The target is the bacterial ribonuclease VapC.

Target sequence: MKIVADTSAFIAILQKEQDADIYRQTLMEAEKILVSTATAVELHIVVTSRLGAEGILRFNHLLAQPLFEIMPVDVQQMALANQAYERFGKGRHPARLNYGDLFSYALAKSRNLPLLFKGDDFSKTDLVSCL

Starting nanobody, numbered sequentially along the chain: EVQLVESGGGTVQPGGSLRLSCEVSGTDISTVFTGWDRQAPGKQRELVATITRSGRTYYADSVKGRFAISRDKDKNTVYLEMNNLKPEDTAVYYCDVQNLFPPGSLVDVSWGQGTQVTVSS

Here is the predicted structure of the unmutated complex.
Amino acid sequence: MKIVADTSAFIAILQKEQDADIYRQTLMEAEKILVSTATAVELHIVVTSRLGAEGILRFNHLLAQPLFEIMPVDVQQMALANQAYERFGKGRHPARLNYGDLFSYALAKSRNLPLLFKGDDFSKTDLVSCL
Amino acid sequence: EVQLVESGGGTVQPGGSLRLSCEVSGTDISTVFTGWDRQAPGKQRELVATITRSGRTYYADSVKGRFAISRDKDKNTVYLEMNNLKPEDTAVYYCDVQNLFPPGSLVDVSWGQGTQVTVSS
């Protein structure tokens, strides 16, 4: 199964949340994991902040694996992200999508793929969940 | 503790071939991802080839069609066959073992000490 992964899925694992196992299993079983370049930058910040230089070295090696495909944000995705903000954005809708969420949304929407995420935000959108 | 010992590096002329070996101890290579990285002087380390737990193989574009990764599960050893070598393949080659998404972490990575490959005319 090809999936898009949001930052929140990786954070669930890093924070050792009670449901971390289902996120790990879903990522391990995916045929391909698409990650927006915007999401990858967000993850770089989070991993560097939590784990330092040694952690980011290992994380970069993980993302280099062929299981992952890092997808550039293009003009089509920008339009989808803008529309997602107008429809589901923070302060506008119960989904409360923030800036980073918009890029995971845009990638999943543009590729017509399910999204792996944690939390209530994306569940209140029109995206298909991996879980 | 996972330990990796690379061997088989050396100096060859352009167009030549080498076979690298990586003996792994402390983990079963059939339960993890294994691969080869390389680092040329002044450059960042790059993933060259990988083999998944199920045996699926992947290659960097720069080596596709010239390099072949394989493993012998009975010997717990990973190989890299390098053919039609070019000067730009000159680098230290490192074996790696990756456990993806272990409990409490996104990845555990172990590297070997590296073996030098030099391609010179």
């Amino acid at each position: 199964m090809k999936i898009v992964a949001d930052t929140s899925a990786f954070i669930a694992i890093l924070q050792k949340e009670q449901d971390a196992d289902i996120y790990r299993q879903t990522l391990m079983e995916a045929e391909k994991i698409l990650v927006s370049t915007a999401t990858a930058v967000e993850l770089h910040i989070v991993v560097t902040s939590r784990l330092g230089a040694e952690g980011i070295l290992r994380f970069n090696h993980l993302l280099a694996q062929p299981l992952f495909e890092i997808m550039p944000v293009d003009v089509q995705q920008m339009a989808l992200a803008n529309q997602a903000y107008e429809r589901f954005g923070k302060g506008r809708h119960p989904a409360r999508l923030n800036y980073g969420d918009l890029f995971s949304y845009a990638l999943a929407k543009s590729r017509n793929l399910p999204l792996l995420f944690k939390g209530d935000d994306f569940s209140k959108t029109d995206l298909v969940s991996c879980l | 503790e996972v330990q990796l010992v690379e061997s088989g590096g050396g100096t060859v002329q352009p167009g030549g071939s080498l076979r690298l070996s990586c003996e792994v101890s402390g983990t079963d290579i059939s339960t993890v991802f294994t691969g080869w990285d390389r680092q040329a002087p002044g450059k960042q380390r790059e993933l060259v080839a990988t083999i998944t737990r199920s045996g699926r193989t992947y290659y960097a574009d720069s080596v596709k069609g010239r390099f072949a990764i394989s493993r012998d599960k009975d010997k717990n050893t990973v190989y890299l066959e390098m053919n039609n070598l070019k000067p730009e393949d000159t680098a230290v080659y490192y074996c790696d073992v990756q456990n993806l998404f272990p409990p409490g972490s996104l990845v555990d990575v172990s590297w070997g000490q590296g073996t030098q490959v030099t391609v010179s005319s």

All structures and outcomes here reflect a computational prediction of the interface rather than a laboratory measurement.

## Q98L

What happens when Q98L swaps a polar side chain in the binder's CDR3 for a hydrophobic one?

The mutant ranks higher than the starting design and becomes the running best. Glutamine hydrogen-bonds to target H61 and Q65, while leucine gives up those bonds but still rests against both residues. Target H61 also changes hydrogen-bond partners, from binder D37 to D96, and gains contact with binder V109. A nonpolar side chain may suit this spot because a neighbor can satisfy the histidine.

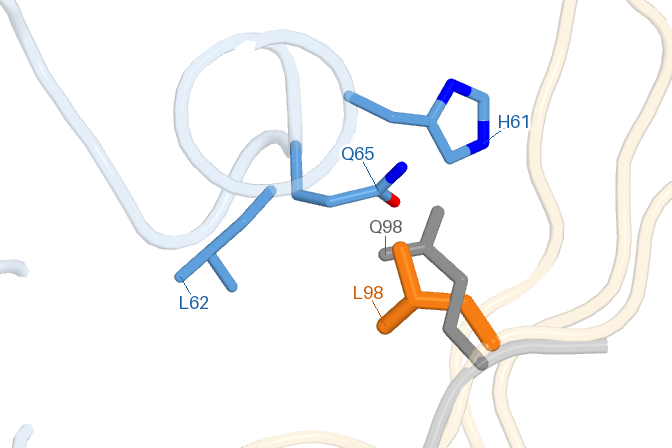
Q98L is shown with the old side chain in gray, the new one in orange, and target H61, L62 and Q65 in blue. Throughout, dashed lines are the polar contacts of just the one model drawn; the discussion ignores those that don't recur across predictions.

## V109Q

How does V109Q, late in CDR3, fare?

It ranks far lower than the running best. Valine lies against target R58 and H61, whereas glutamine keeps only H61. The binder's framework loses contacts too, with W111 leaving target L57 and R58, and L47 leaving target A64. The longer, polar side chain probably unsettles the fit along this target helix.

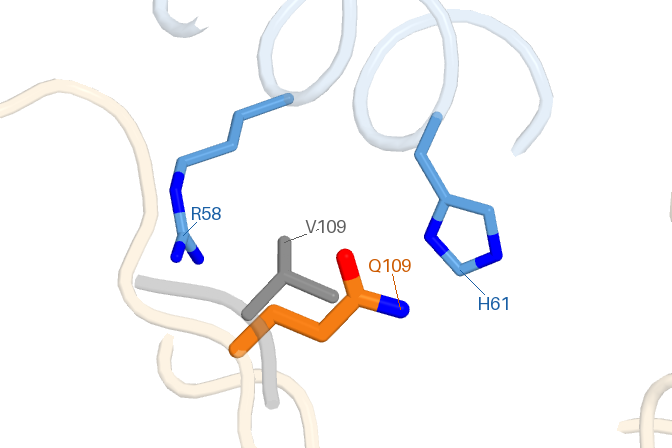
V109Q is shown beside target R58 and H61.

## L106G

What follows when L106G removes a CDR3 side chain?

The mutant comes out far behind in the prediction. Leucine sits in a hydrophobic patch formed by target F10, I13, L14 and F59. With glycine, the binder cannot be placed reliably, which suggests that covering this patch anchors the loop.

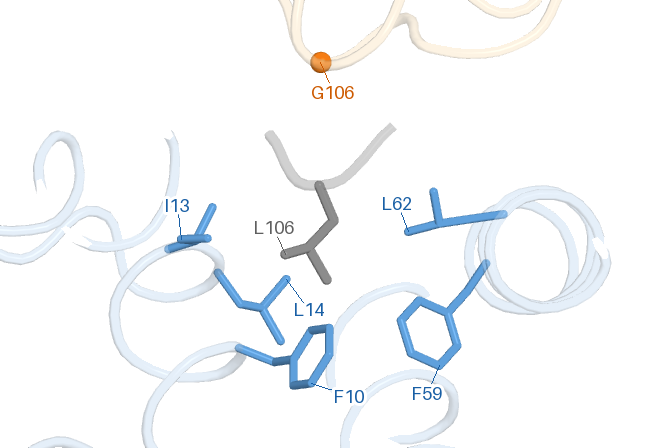
L106G is overlaid on the running best's pose, with target F10, I13, L14 and F59.

## L106R

What about a long, charged side chain there, with L106R?

This also ranks far lower, and the binder's position is again uncertain. Arginine has ample length, but it would bring a charge among the nonpolar target residues that surround leucine. The cost of burying that charge is a likely explanation.

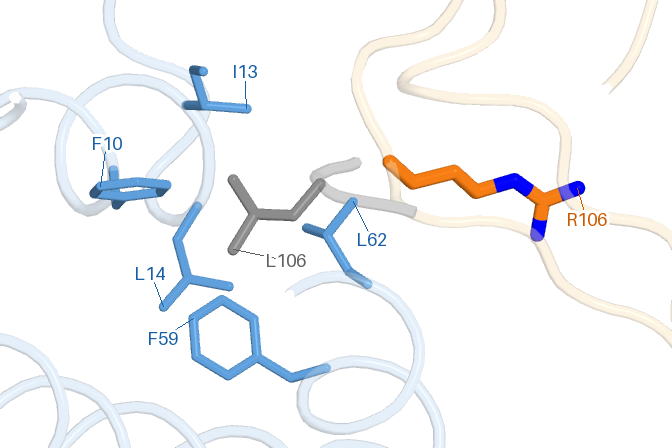
L106R is overlaid on the running best's pose, near target F10, I13, L14 and F59.

## F33Y

Does adding a hydroxyl in CDR1, through F33Y, matter?

The mutant comes out ahead, so the running best now carries Q98L+F33Y. Phenylalanine only grazes target Q65, while tyrosine settles against it. A ring with a polar tip may be a better neighbor for the glutamine amide, although no new hydrogen bond appears.

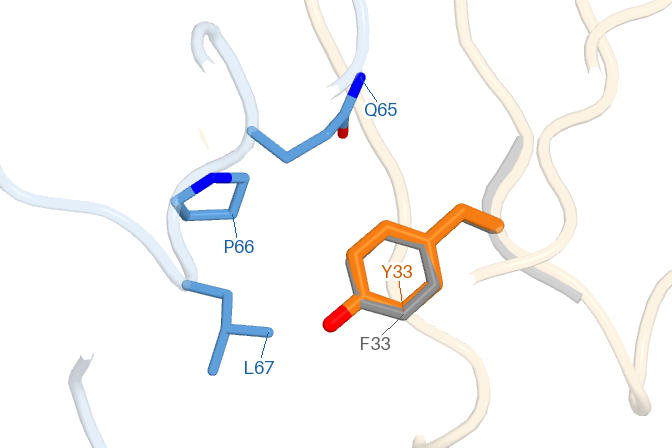
F33Y is shown with target Q65, P66 and L67.

## F101L

How does F101L, trading a CDR3 ring for a branched side chain, compare?

It ranks lower than the running best. Phenylalanine nestles among target R24, L27, M28, L62 and F68, and its backbone hydrogen-bonds to R24. Leucine keeps that bond but loses L62 and F68, and binder Y33 slips off target Q65. Though hydrophobic, leucine seems too small to span the pocket.

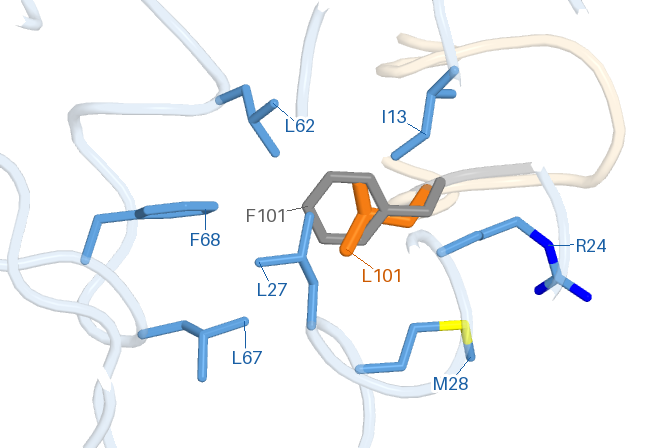
F101L is shown among target R24, L27, M28, L62 and F68.

## F101G

What if F101G leaves only backbone at that position?

The prediction puts this mutant far behind. The backbone bond to target R24 survives, but all of the ring's contacts vanish. Other binder residues adjust, with L98 reaching target L62 and the L100 backbone bonding to R24, yet this apparently cannot make up for a vacant pocket.

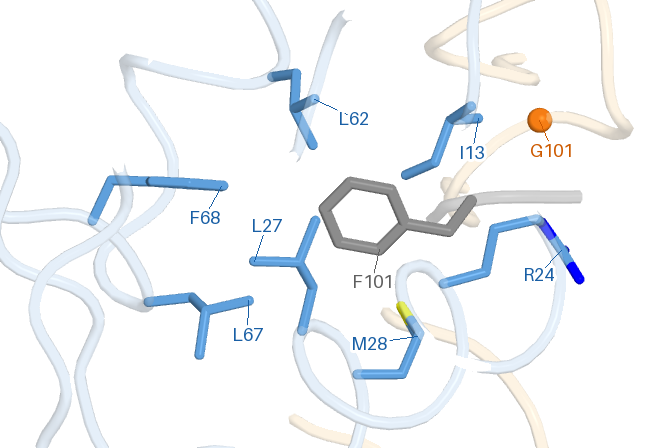
F101G is shown with target R24, L27, M28, L62 and F68.

## L100F

Where does L100F, which enlarges the adjacent CDR3 residue, land?

It comes out behind. In the running best, leucine touches target L67, and phenylalanine extends that to L62 and Q65. Meanwhile binder P103 loses contact with target R24. The ring may nudge the loop out of place, but the contacts do not clearly explain the result.

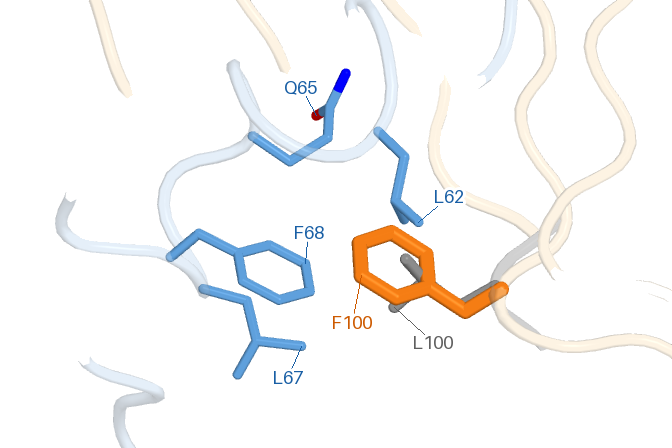
L100F is shown beside target L62, Q65, L67 and F68.

## F101Q

What does an amide do in place of the CDR3 ring, in F101Q?

The mutant ranks far lower, and the prediction finds no dependable arrangement for the complex. Glutamine is flexible and polar, so it is presumably a poor match for target L27, M28, L62 and F68, which enclose phenylalanine with nonpolar surface.

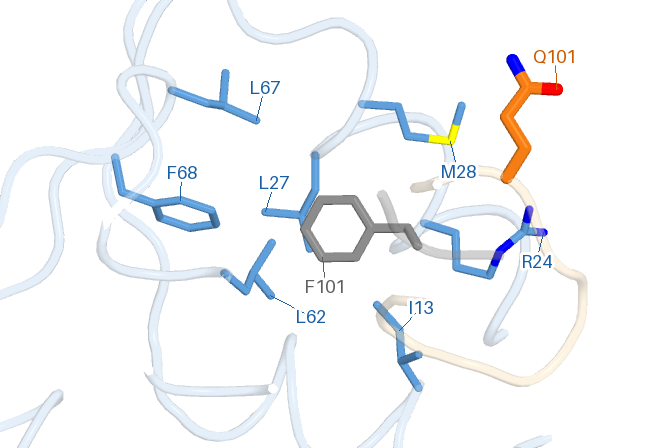
F101Q is overlaid on the running best's pose, with target R24, L27, M28, L62 and F68.

## G104D

How does CDR3 respond to the negative charge of G104D?

This replacement ranks lower. Like glycine, aspartate only brushes target K16, and no salt bridge forms. Binder P103 trades its packing against target R24 for a backbone hydrogen bond. The contacts offer no clear cause, though the loop may need glycine's freedom to turn.

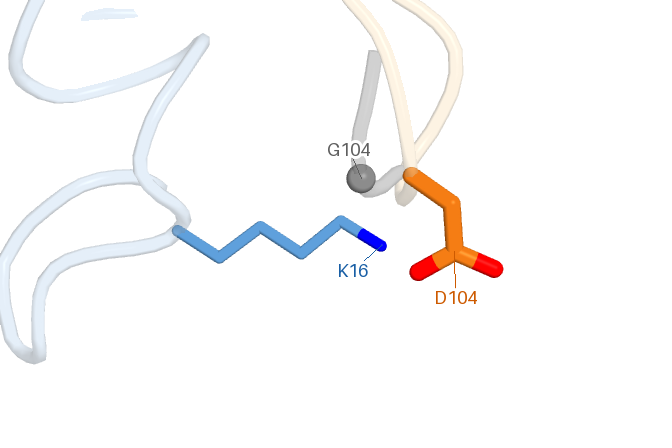
G104D is shown near target K16.

## S105I

What comes of making the next CDR3 residue hydrophobic, with S105I?

The mutant ranks about level with the running best and is not carried forward. Serine and isoleucine both make only glancing contact with target I13, although binder F101 now reaches that residue. Position 105 seems too peripheral for the added nonpolar surface to count.

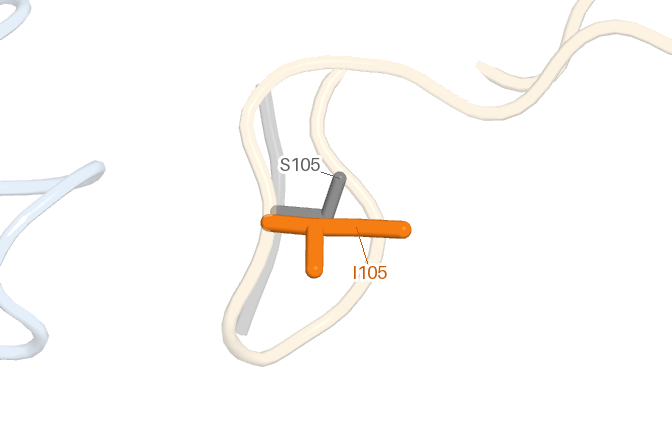
S105I is shown with no target residue close enough to draw.

## F101Y

What is the effect of F101Y, which keeps the CDR3 ring and adds a hydroxyl?

It comes out behind in the prediction. Tyrosine retains target R24, L27 and M28, along with the backbone bond, but loses L62 and F68. Binder P103 also parts from target R24. The hydroxyl probably fits poorly at the pocket's nonpolar end. Taken together, the replacements here suggest that leucine and tyrosine partly imitate phenylalanine, while glycine and glutamine cannot.

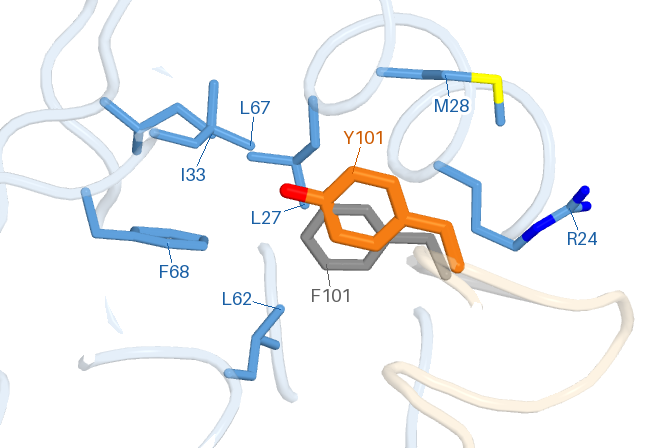
F101Y is shown among target R24, L27, M28, I33, L62 and F68.

## P103Q

Does exchanging a CDR3 proline for glutamine, in P103Q, shift the ranking?

The result is roughly a tie, and the running best keeps its proline. That ring leans on target R24, whereas glutamine merely skims D21 and R24. This contact therefore appears dispensable, so its loss is unlikely by itself to explain the earlier setbacks.

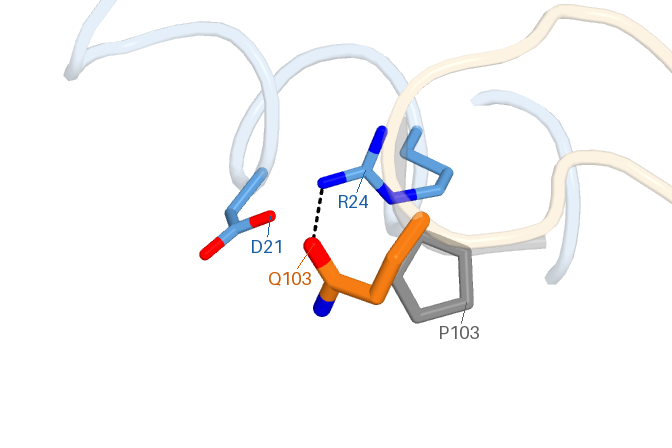
P103Q is shown beside target D21 and R24.

## P102V

And how does P102V, at the neighboring proline, turn out?

It ranks higher and joins Q98L+F33Y in the running best. Proline's backbone hydrogen-bonds to target R24, while valine lacks that bond and scarcely reaches target I13. Elsewhere, binder R53 and L100 gain contact with target M28, binder F101 adds target L67, and binder P103 leaves R24. The benefit is probably indirect, with a less constrained loop letting other side chains settle in.

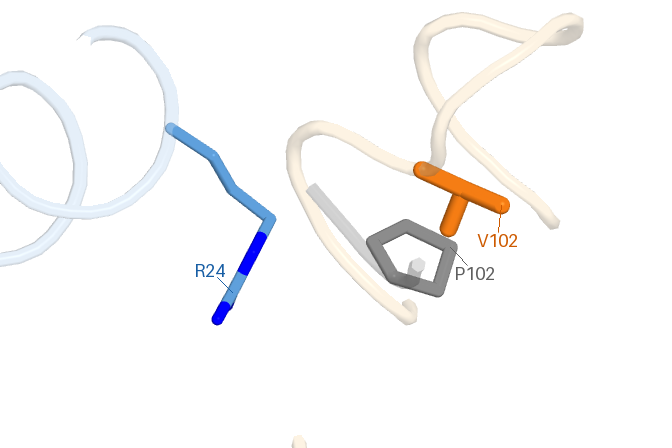
P102V is shown with target R24.

## L106Y

What happens when L106Y puts a large aromatic side chain into CDR3?

The mutant falls far behind the running best. Tyrosine keeps leucine's contacts with target F10, I13, L14 and F59, adds V47, L51 and L62, and hydrogen-bonds to the F10 backbone. However, binder T50, L100 and V107 lose their respective contacts with target P66, M28 and L62. The ring may shift the wider interface or bury its hydroxyl at a cost, so extra local contacts need not mean stronger predicted binding.

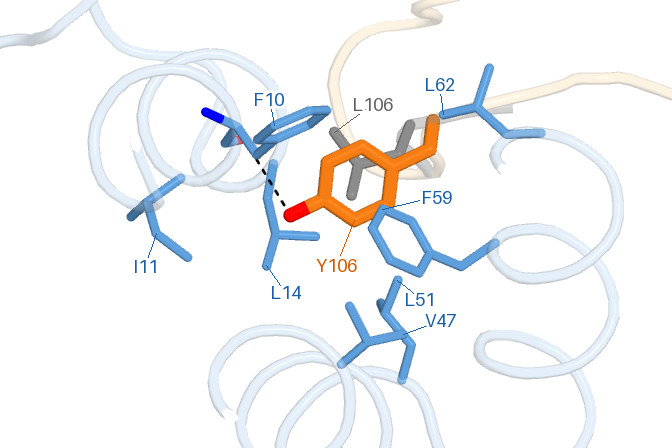
L106Y is shown among target F10, L14, V47, L51, F59 and L62.

## The final design

The overall best is Q98L+F33Y+P102V, which ranks far higher than the start and has a confidently predicted interface.

Final sequence: EVQLVESGGGTVQPGGSLRLSCEVSGTDISTVYTGWDRQAPGKQRELVATITRSGRTYYADSVKGRFAISRDKDKNTVYLEMNNLKPEDTAVYYCDVLNLFVPGSLVDVSWGQGTQVTVSS

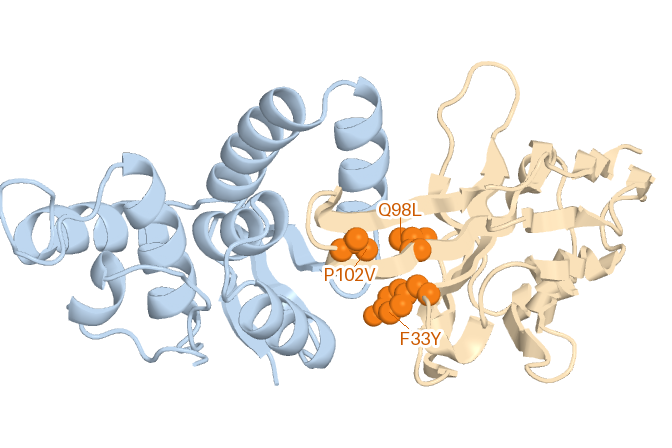
The whole final complex is shown with the target in pale blue, the binder in pale orange, and side chains that differ from the start as orange spheres.

Against VapC, the predictions favor a CDR3 with well-fitted hydrophobic side chains. Binder F101 fills the pocket around target L27, M28, L62 and F68, and binder L106 covers target F10, I13, L14 and F59. Phenylalanine and leucine, respectively, outrank every alternative tried at these positions. Beside target H61, binder L98 and V109 are each preferred to glutamine.

Around this core, the predictions favor tyrosine at binder position 33, leucine at 100, valine at 102 and glycine at 104, while 103 and 105 tolerate the replacements tried. They argue against shrinking F101 or L106, giving either a polar or charged group, and adding bulk at 100 or 106 simply to touch more of the target.